The target is a four-helix bundle protein from Bacteroidota, possibly one domain of a longer chain.

Target sequence: MKQVFDLEERMANYSALVLSFCDSIQKTYAGSTIANQLTRSGISVALNYAEAQSAESRKDFVHKMKISLKESRESYMCLRIISKSSLQKSDEMLLNLLKETNELISILVKSIETAKRNLENGNK

Starting nanobody, numbered sequentially along the chain: EVQLQASGGGLVQAGGSLRLSCAASRSISDFIVMGWYRQAPGKQRELVASILSDGLIIYPDSVKGRFAISRDNAENTVYLQMNSLKPEDTAVYYCNTQIYGQRDFWGQGTQVTVSS

Folding the sequences together gives this model.
């Protein structure tokens, strides 16, 4: 229970950092477009993870965790695009988000693998 | 446990070049990021360059175009090529890495001094 609560809080903090970073991005058409995409995906990471904690079945849990993973990967690609386009104002905020997104992706992959093995072993 | 050994610092005249090396005690292919930071006396440590596991590289504007980070997975080493050095680049340079689920690991610093 505590490990689950800690990760949920971590993902909420991640989404908050995404919001702050997006507010700092250059206010050009391109900057506004990518910031909007990243805002939606970065918040969805936490929202889908939180929904997974109240999943109705192990299959439902895996499904919602996969959505959180998908959103994490989308967020990472948005951050890469921002970097390649030099749209960020703070290189350190960008680096921190890239590092944290990578960690969340790794955590989600491992959690999904474990849950899928439990489904395969648990026919009851 | 990771040990990082930074080397290649020294005294150089403005406009000159230096190449820093950071050798890791284990395979660097498992690292989320490797990077270089610097700290001048009385100032906070600041990012100079980083390279992520997928090859994405980040430079702050102060060094962009002058510094180049690269890695050699076979030698477990990350390099920082510093060109067109300025007196403002004078600092202790530290290499750093992060492994999944672990705290940052830091190398010992190497002094870079750029004379005018």
């Amino acid at each position: 229970m505590k490990q689950v609560f800690d990760l949920e809080e971590r993902m909420a903090n991640y989404s908050a950092l995404v919001l702050s970073f997006c507010d700092s991005i250059q206010k050009t058409y391109a900057g506004s477009t990518i910031a909007n995409q990243l805002t939606r995906s970065g918040i969805s990471v936490a929202l889908n993870y939180a929904e997974a904690q109240s999943a109705e079945s192990r299959k439902d849990f895996v499904h919602k965790m996969k959505i959180s993973l998908k959103e994490s990967r989308e967020s990472y690609m948005c951050l890469r695009i921002i970097s390649k386009s030099s749209l960020q104002k703070s290189d350190e905020m960008l680096l921190n988000l890239l590092k944290e997104t990578n960690e969340l992706i790794s955590i989600l992959v491992k959690s999904i693998e474990t849950a899928k093995r439990n489904l395969e072993n648990g026919n009851k | 446990e990771v040990q990082l050994q930074a080397s290649g610092g020294g005294l150089v005249q403005a406009g000159g070049s230096l190449r820093l090396s950071c050798a890791a005690s284990r395979s660097i292919s498992d690292f989320i990021v490797m990077g270089w930071y610097r700290q001048a006396p009385g100032k906070q440590r600041e990012l100079v360059a980083s390279i992520l596991s997928d090859g994405l590289i980040i430079y702050p504007d102060s060094v962009k175009g002058r510094f180049a980070i690269s890695r050699d997975n076979a030698e477990n080493t990350v390099y920082l090529q510093m060109n067109s050095l300025k007196p403002e680049d004078t600092a202790v340079y530290y290499c750093n890495t992060q492994i999944y689920g672990q705290r940052d690991f830091w190398g010992q610093g190497t002094q870079v001094t750029v004379s005018s």

Nothing here has been assayed; all structures and effects on binding are predictions.

Round 1 tries L56R/Y100W, predicted to be a far weaker binder than the starting design. In that design, CDR2's L56 lies against target R80, S83 and L98, and CDR3's Y100 against target N102, E103 and S106. The variant cannot be placed reliably. Arginine beside R80 could be repelled and tryptophan could crowd the helix, but their effects cannot be separated.

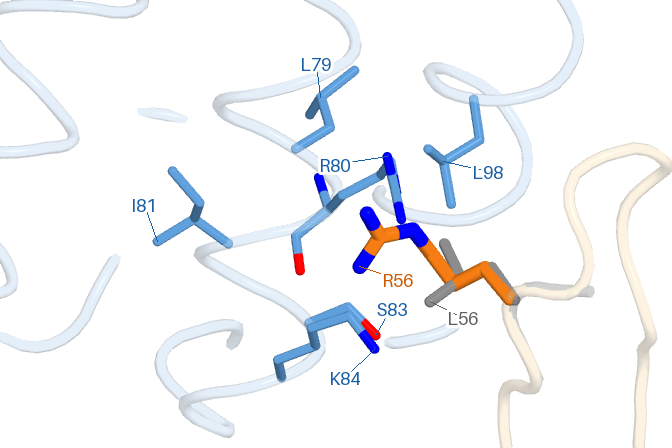
L56R near target R80, S83 and L98, with the variant laid onto the earlier pose (old side chain gray, new orange, target blue). These views use one predicted model apiece and draw its polar contacts as dashes; the description keeps to bonds found in a majority of the models.

Round 2 tries I58N/Y59N in CDR2, and the binder is expected to bind much less tightly. I58 normally covers target D91, L94 and L95, while Y59 only grazes D91. No dependable binding mode emerges. Putting a polar amide against two leucines is a plausible cause, though neither substitution is tested alone.

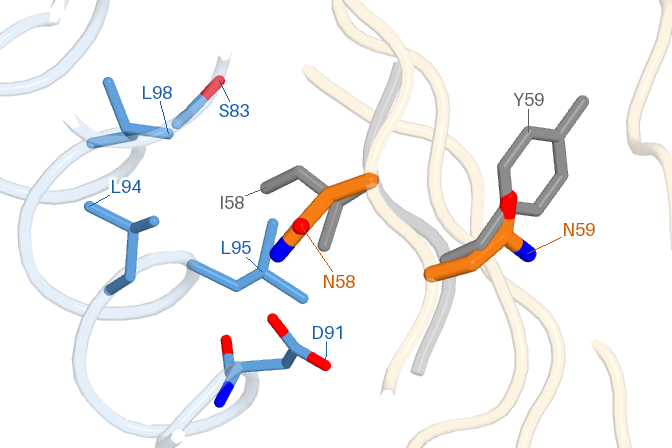
I58N/Y59N beside target D91, L94 and L95.

In round 3, think of I57N/I58F as a large downgrade to predicted binding. Binder I57 only brushes target S83, and the variant again has no trustworthy placement. Phenylalanine keeps position 58 hydrophobic, so either its ring fits the leucine patch poorly or asparagine unsettles CDR2, or both.

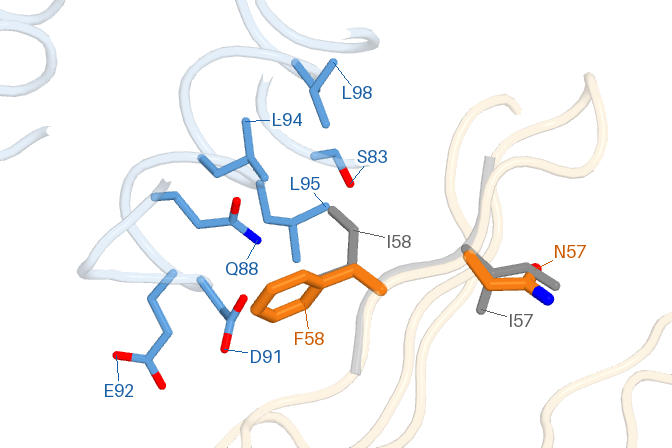
I57N/I58F near target S83, D91, L94 and L95, laid onto the earlier pose.

In round 4, the model suggests that I57T leaves affinity about where it was. Threonine skims target S83 just as isoleucine does, so this peripheral position seems to accept a smaller, more polar branched residue. The salt bridge from binder D104 to target K99 disappears without evident cost. The starting design remains the current lead.

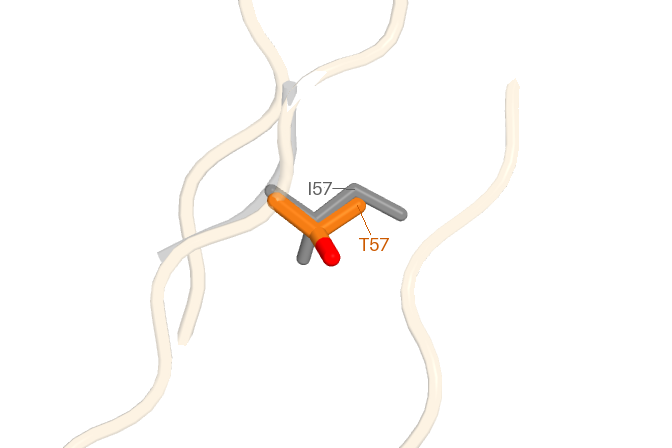
I57T, with no target residue close enough to be drawn.

For round 5's L52M variant, the computed strength of binding persists. CDR2's L52 rests on target L98; the flexible methionine keeps that hydrophobic contact and also reaches K99. The extra reach brings no clear benefit, and leucine stays.

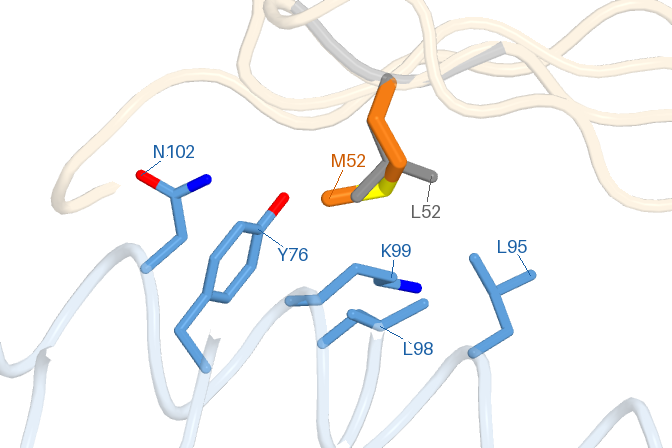
L52M beside target L98 and K99.

Round 6 tries V33S, predicted to be about as effective a binder as the current lead. Both valine and serine at this CDR1 position sit against target K99, suggesting that a small side chain suffices. Binder I32 loses touch with target N102, and I58 with target L94. The lead is unchanged.

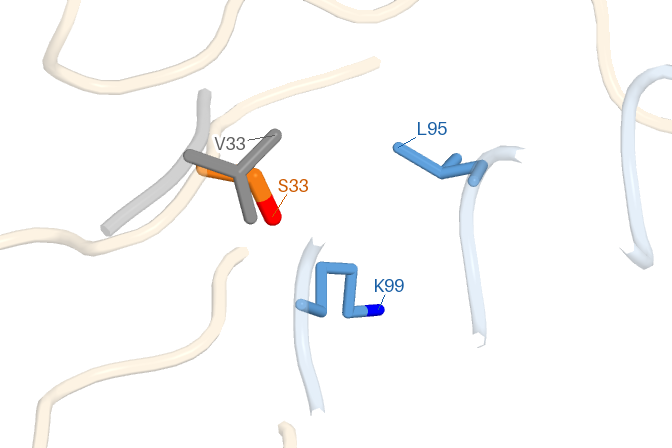
V33S near target L95 and K99.

With I57L/Q98K in round 7, the nanobody is expected to bind far less tightly. CDR3's Q98 lies along target K99 and hydrogen-bonds to it, whereas I57 is marginal to the interface. The variant's position on the target is uncertain. Replacing a lysine's hydrogen-bond partner with another positive charge is the likelier problem, although I57L may contribute.

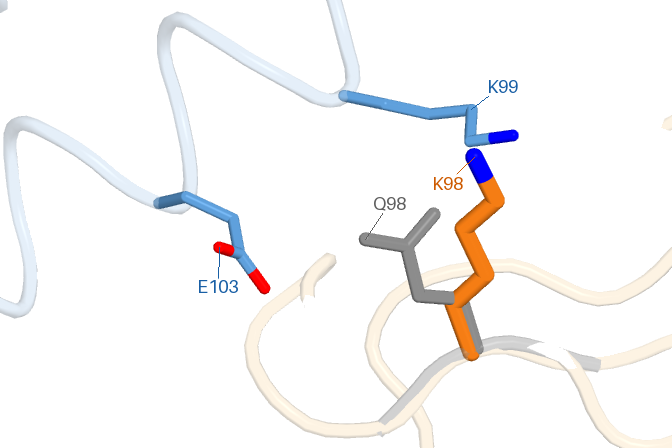
Q98K near target K99 and E103, laid onto the earlier pose.

In round 8, think of V33S/S53N as an upgrade to predicted binding. S33 keeps the contact with target K99. In CDR2, S53 has no consistent partner, but the longer asparagine just reaches target N102, and neighboring L52 gains target L95. Since V33S alone is neutral, the benefit probably comes from N53 or from the combination. Both substitutions enter the current lead.

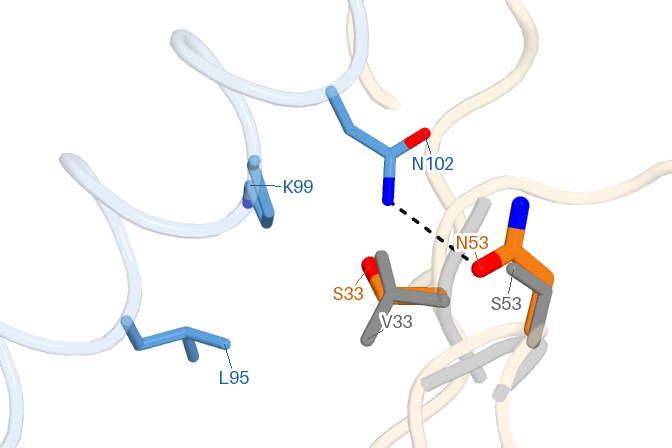
V33S/S53N near target L95, K99 and N102.

In round 9, the model suggests that D104E leaves affinity higher than before. This CDR3 acid keeps its salt bridge to target K99. The new contacts come from binder Q102, which settles against target R10, hydrogen-bonds to E100 and makes a backbone hydrogen bond to E103. Glutamate's extra methylene may let the loop sit closer while preserving the charge pair. The current lead is now V33S/S53N/D104E.

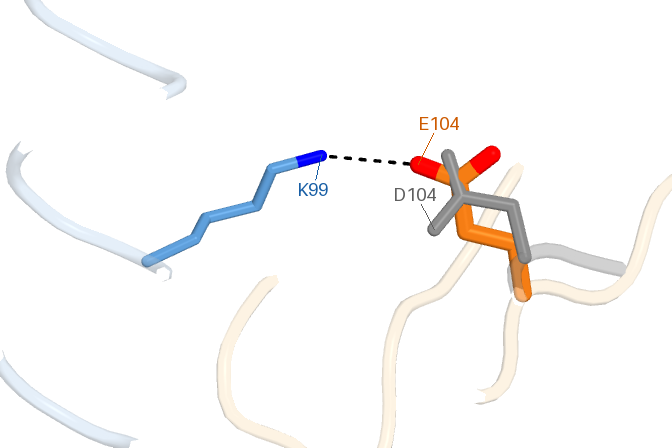
D104E with target K99.

For round 10's I57L/I58M variant, predicted binding strength shrinks sharply. L57 makes no lasting contact, and M58 trades target D91 and L94 for L98 and K99, keeping only L95. The nanobody shifts: L52 and P60 gain contacts, but I32 and S33 leave target K99, and framework L47 leaves target E92. Isoleucine's branched shape may help hold the original alignment, though I57L is not ruled out.

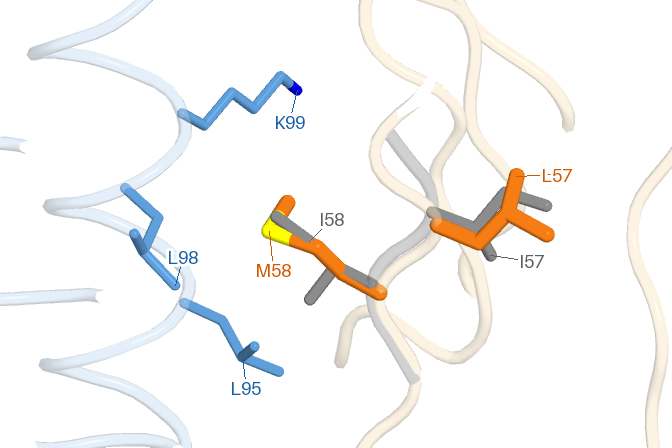
I57L/I58M near target L95, L98 and K99, with the old binder laid onto the new pose.

Round 11 tries S50V/G101Y, predicted to be a weaker binder than the current lead. CDR2's V50 touches target L95 as serine does. CDR3's Y101 keeps glycine's backbone hydrogen bond to target E103 and adds I107. However, binder S33, L47 and Q102 lose packing against target K99, E92 and E103, respectively. Added bulk at either site may disturb the surrounding fit.

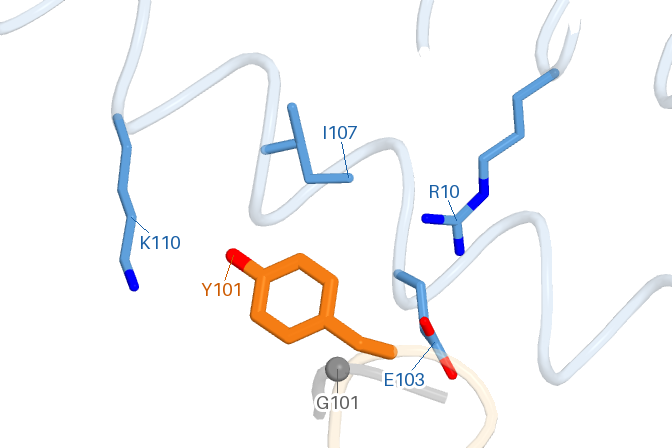
G101Y near target R10, E103, I107 and K110.

With S33Y in round 12, the binder is expected to bind much less tightly. Tyrosine reaches target L95 as well as K99, but binder L52 loses L95. Two hydrogen bonds also go: binder N53 to target N102, present in the current lead, and binder Q98 to target K99. Where valine and serine both fit, the ring apparently displaces its neighbors.

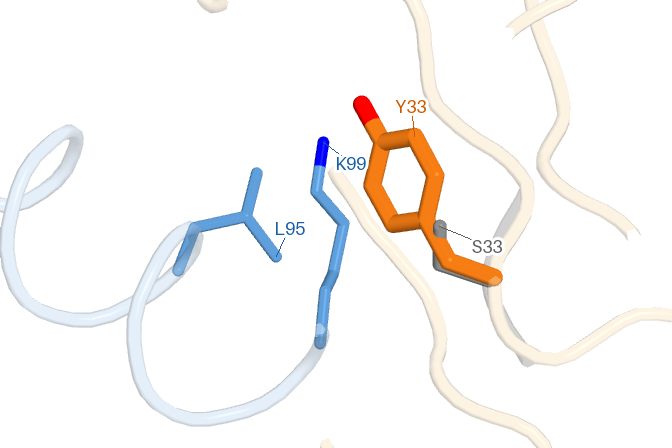
S33Y against target L95 and K99.

In round 13, think of S33N/D54Y as a major downgrade to modelled binding. CDR2's D54 rests on target Y76, hydrogen-bonds to it and forms a salt bridge with R80. The variant yields no reliable complex. Tyrosine cannot supply that negative charge, and asparagine may crowd the space by target K99; either could be responsible.

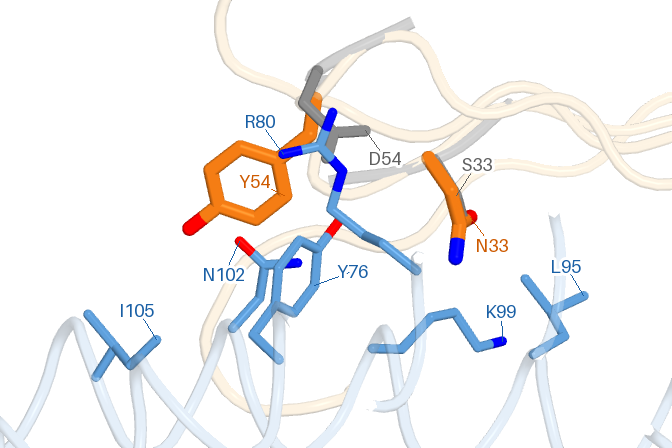
S33N/D54Y near target Y76, R80 and K99, laid onto the earlier pose.

In round 14, the model suggests that Y59I/Y100W leaves affinity far lower than before. Position 59 swaps a glancing contact with target D91 for one with L95, and W100 abandons target E103 and S106 for K110. Binder I58 gains target L98, but I32 loses target N102, and D54 loses its Y76 packing and R80 salt bridge. Tryptophan may fit this helix face poorly, as round 1 also hints, but neither round isolates it.

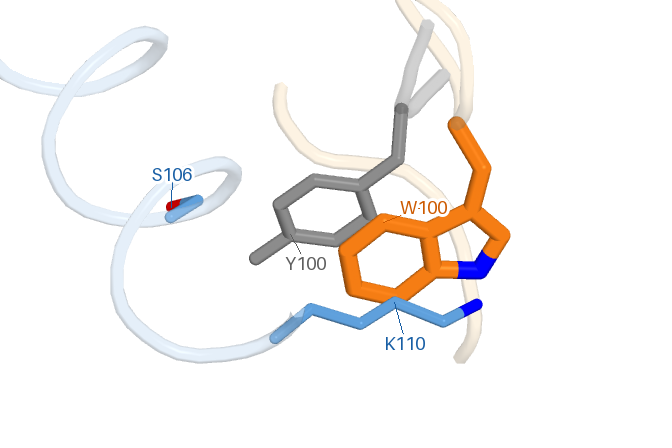
Y100W near target S106 and K110, with the old binder laid onto the new pose.

For round 15's I32V/L56I variant, the computed strength of binding shrinks. CDR1's I32 spans target K99, N102 and E103; the shorter valine misses E103. I56 keeps target R80 and L98 but exchanges S83 for Y76. The D54 salt bridge breaks, while binder I58 and Q102 lose packing on target L95 and E103. Both substitutions stay hydrophobic, so shape probably matters at one site or both.

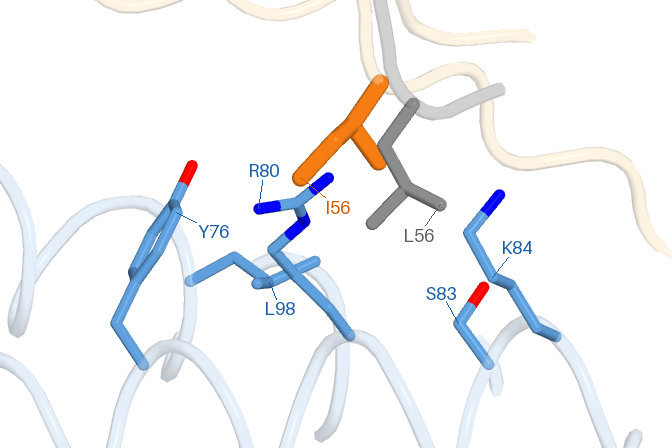
L56I among target Y76, R80, S83 and L98.

Round 16 tries I32M, predicted to be a far weaker binder than the current lead. Methionine keeps target N102 and E103 but loses K99. CDR2 loosens too, with L52, D54 and I58 losing their respective links to target L95, R80 and D91. An unbranched chain may brace the interface less well, though the contacts do not show how the effect spreads.

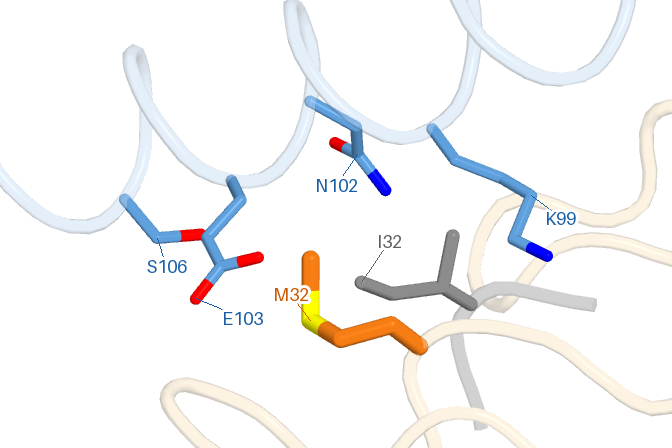
I32M near target K99, N102 and E103.

With L52Y/D54F in round 17, the binder is expected to bind much less tightly, and no credible pose is found. L52 normally fits against target L95 and L98, where tyrosine may be too bulky. Phenylalanine at 54 can provide neither the hydrogen bond to target Y76 nor the salt bridge to R80. Their shares of the loss are unknown.

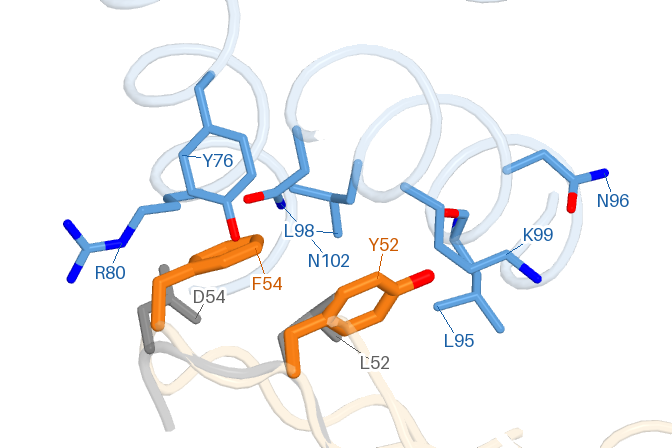
L52Y/D54F near target Y76, R80, L95 and L98, laid onto the earlier pose.

The best design overall is V33S/S53N/D104E, with a confidently modelled interface and far better predicted binding than the start.

Its sequence: EVQLQASGGGLVQAGGSLRLSCAASRSISDFISMGWYRQAPGKQRELVASILNDGLIIYPDSVKGRFAISRDNAENTVYLQMNSLKPEDTAVYYCNTQIYGQREFWGQGTQVTVSS

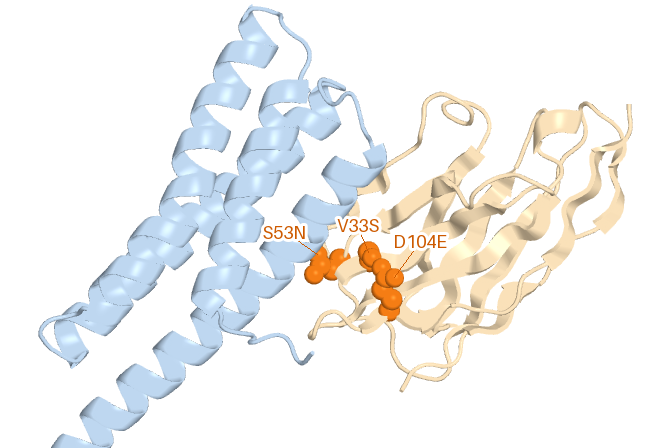
The final complex, with the target pale blue, the binder pale orange and side chains that differ from the start as orange spheres.

The predictions favor an aliphatic center with matched polar partners around it. Binder L47, L52, L56 and I58, alongside the small S50, cover the patch formed by target L94, L95 and L98. Methionine is tolerated at 52, but every variant replacing L56 or I58 fares worse, always with a second substitution present. Acids at binder 54 and 104 pair with target R80 and K99, and glutamate is preferred at 104.

Along the helix carrying target K99, N102 and E103, the predictions favor isoleucine at binder 32, a small residue at 33, and hydrogen-bonding amides at 53, 98 and 102, with Y100 lying against target E103 and S106. The clearest things to avoid are methionine at 32 and tyrosine at 33. Paired substitutions also caution against positive charge facing target R80 or K99, aromatics in place of D54, and tryptophan at 100. A bulkier side chain that gains a contact here often comes with the loss of established ones.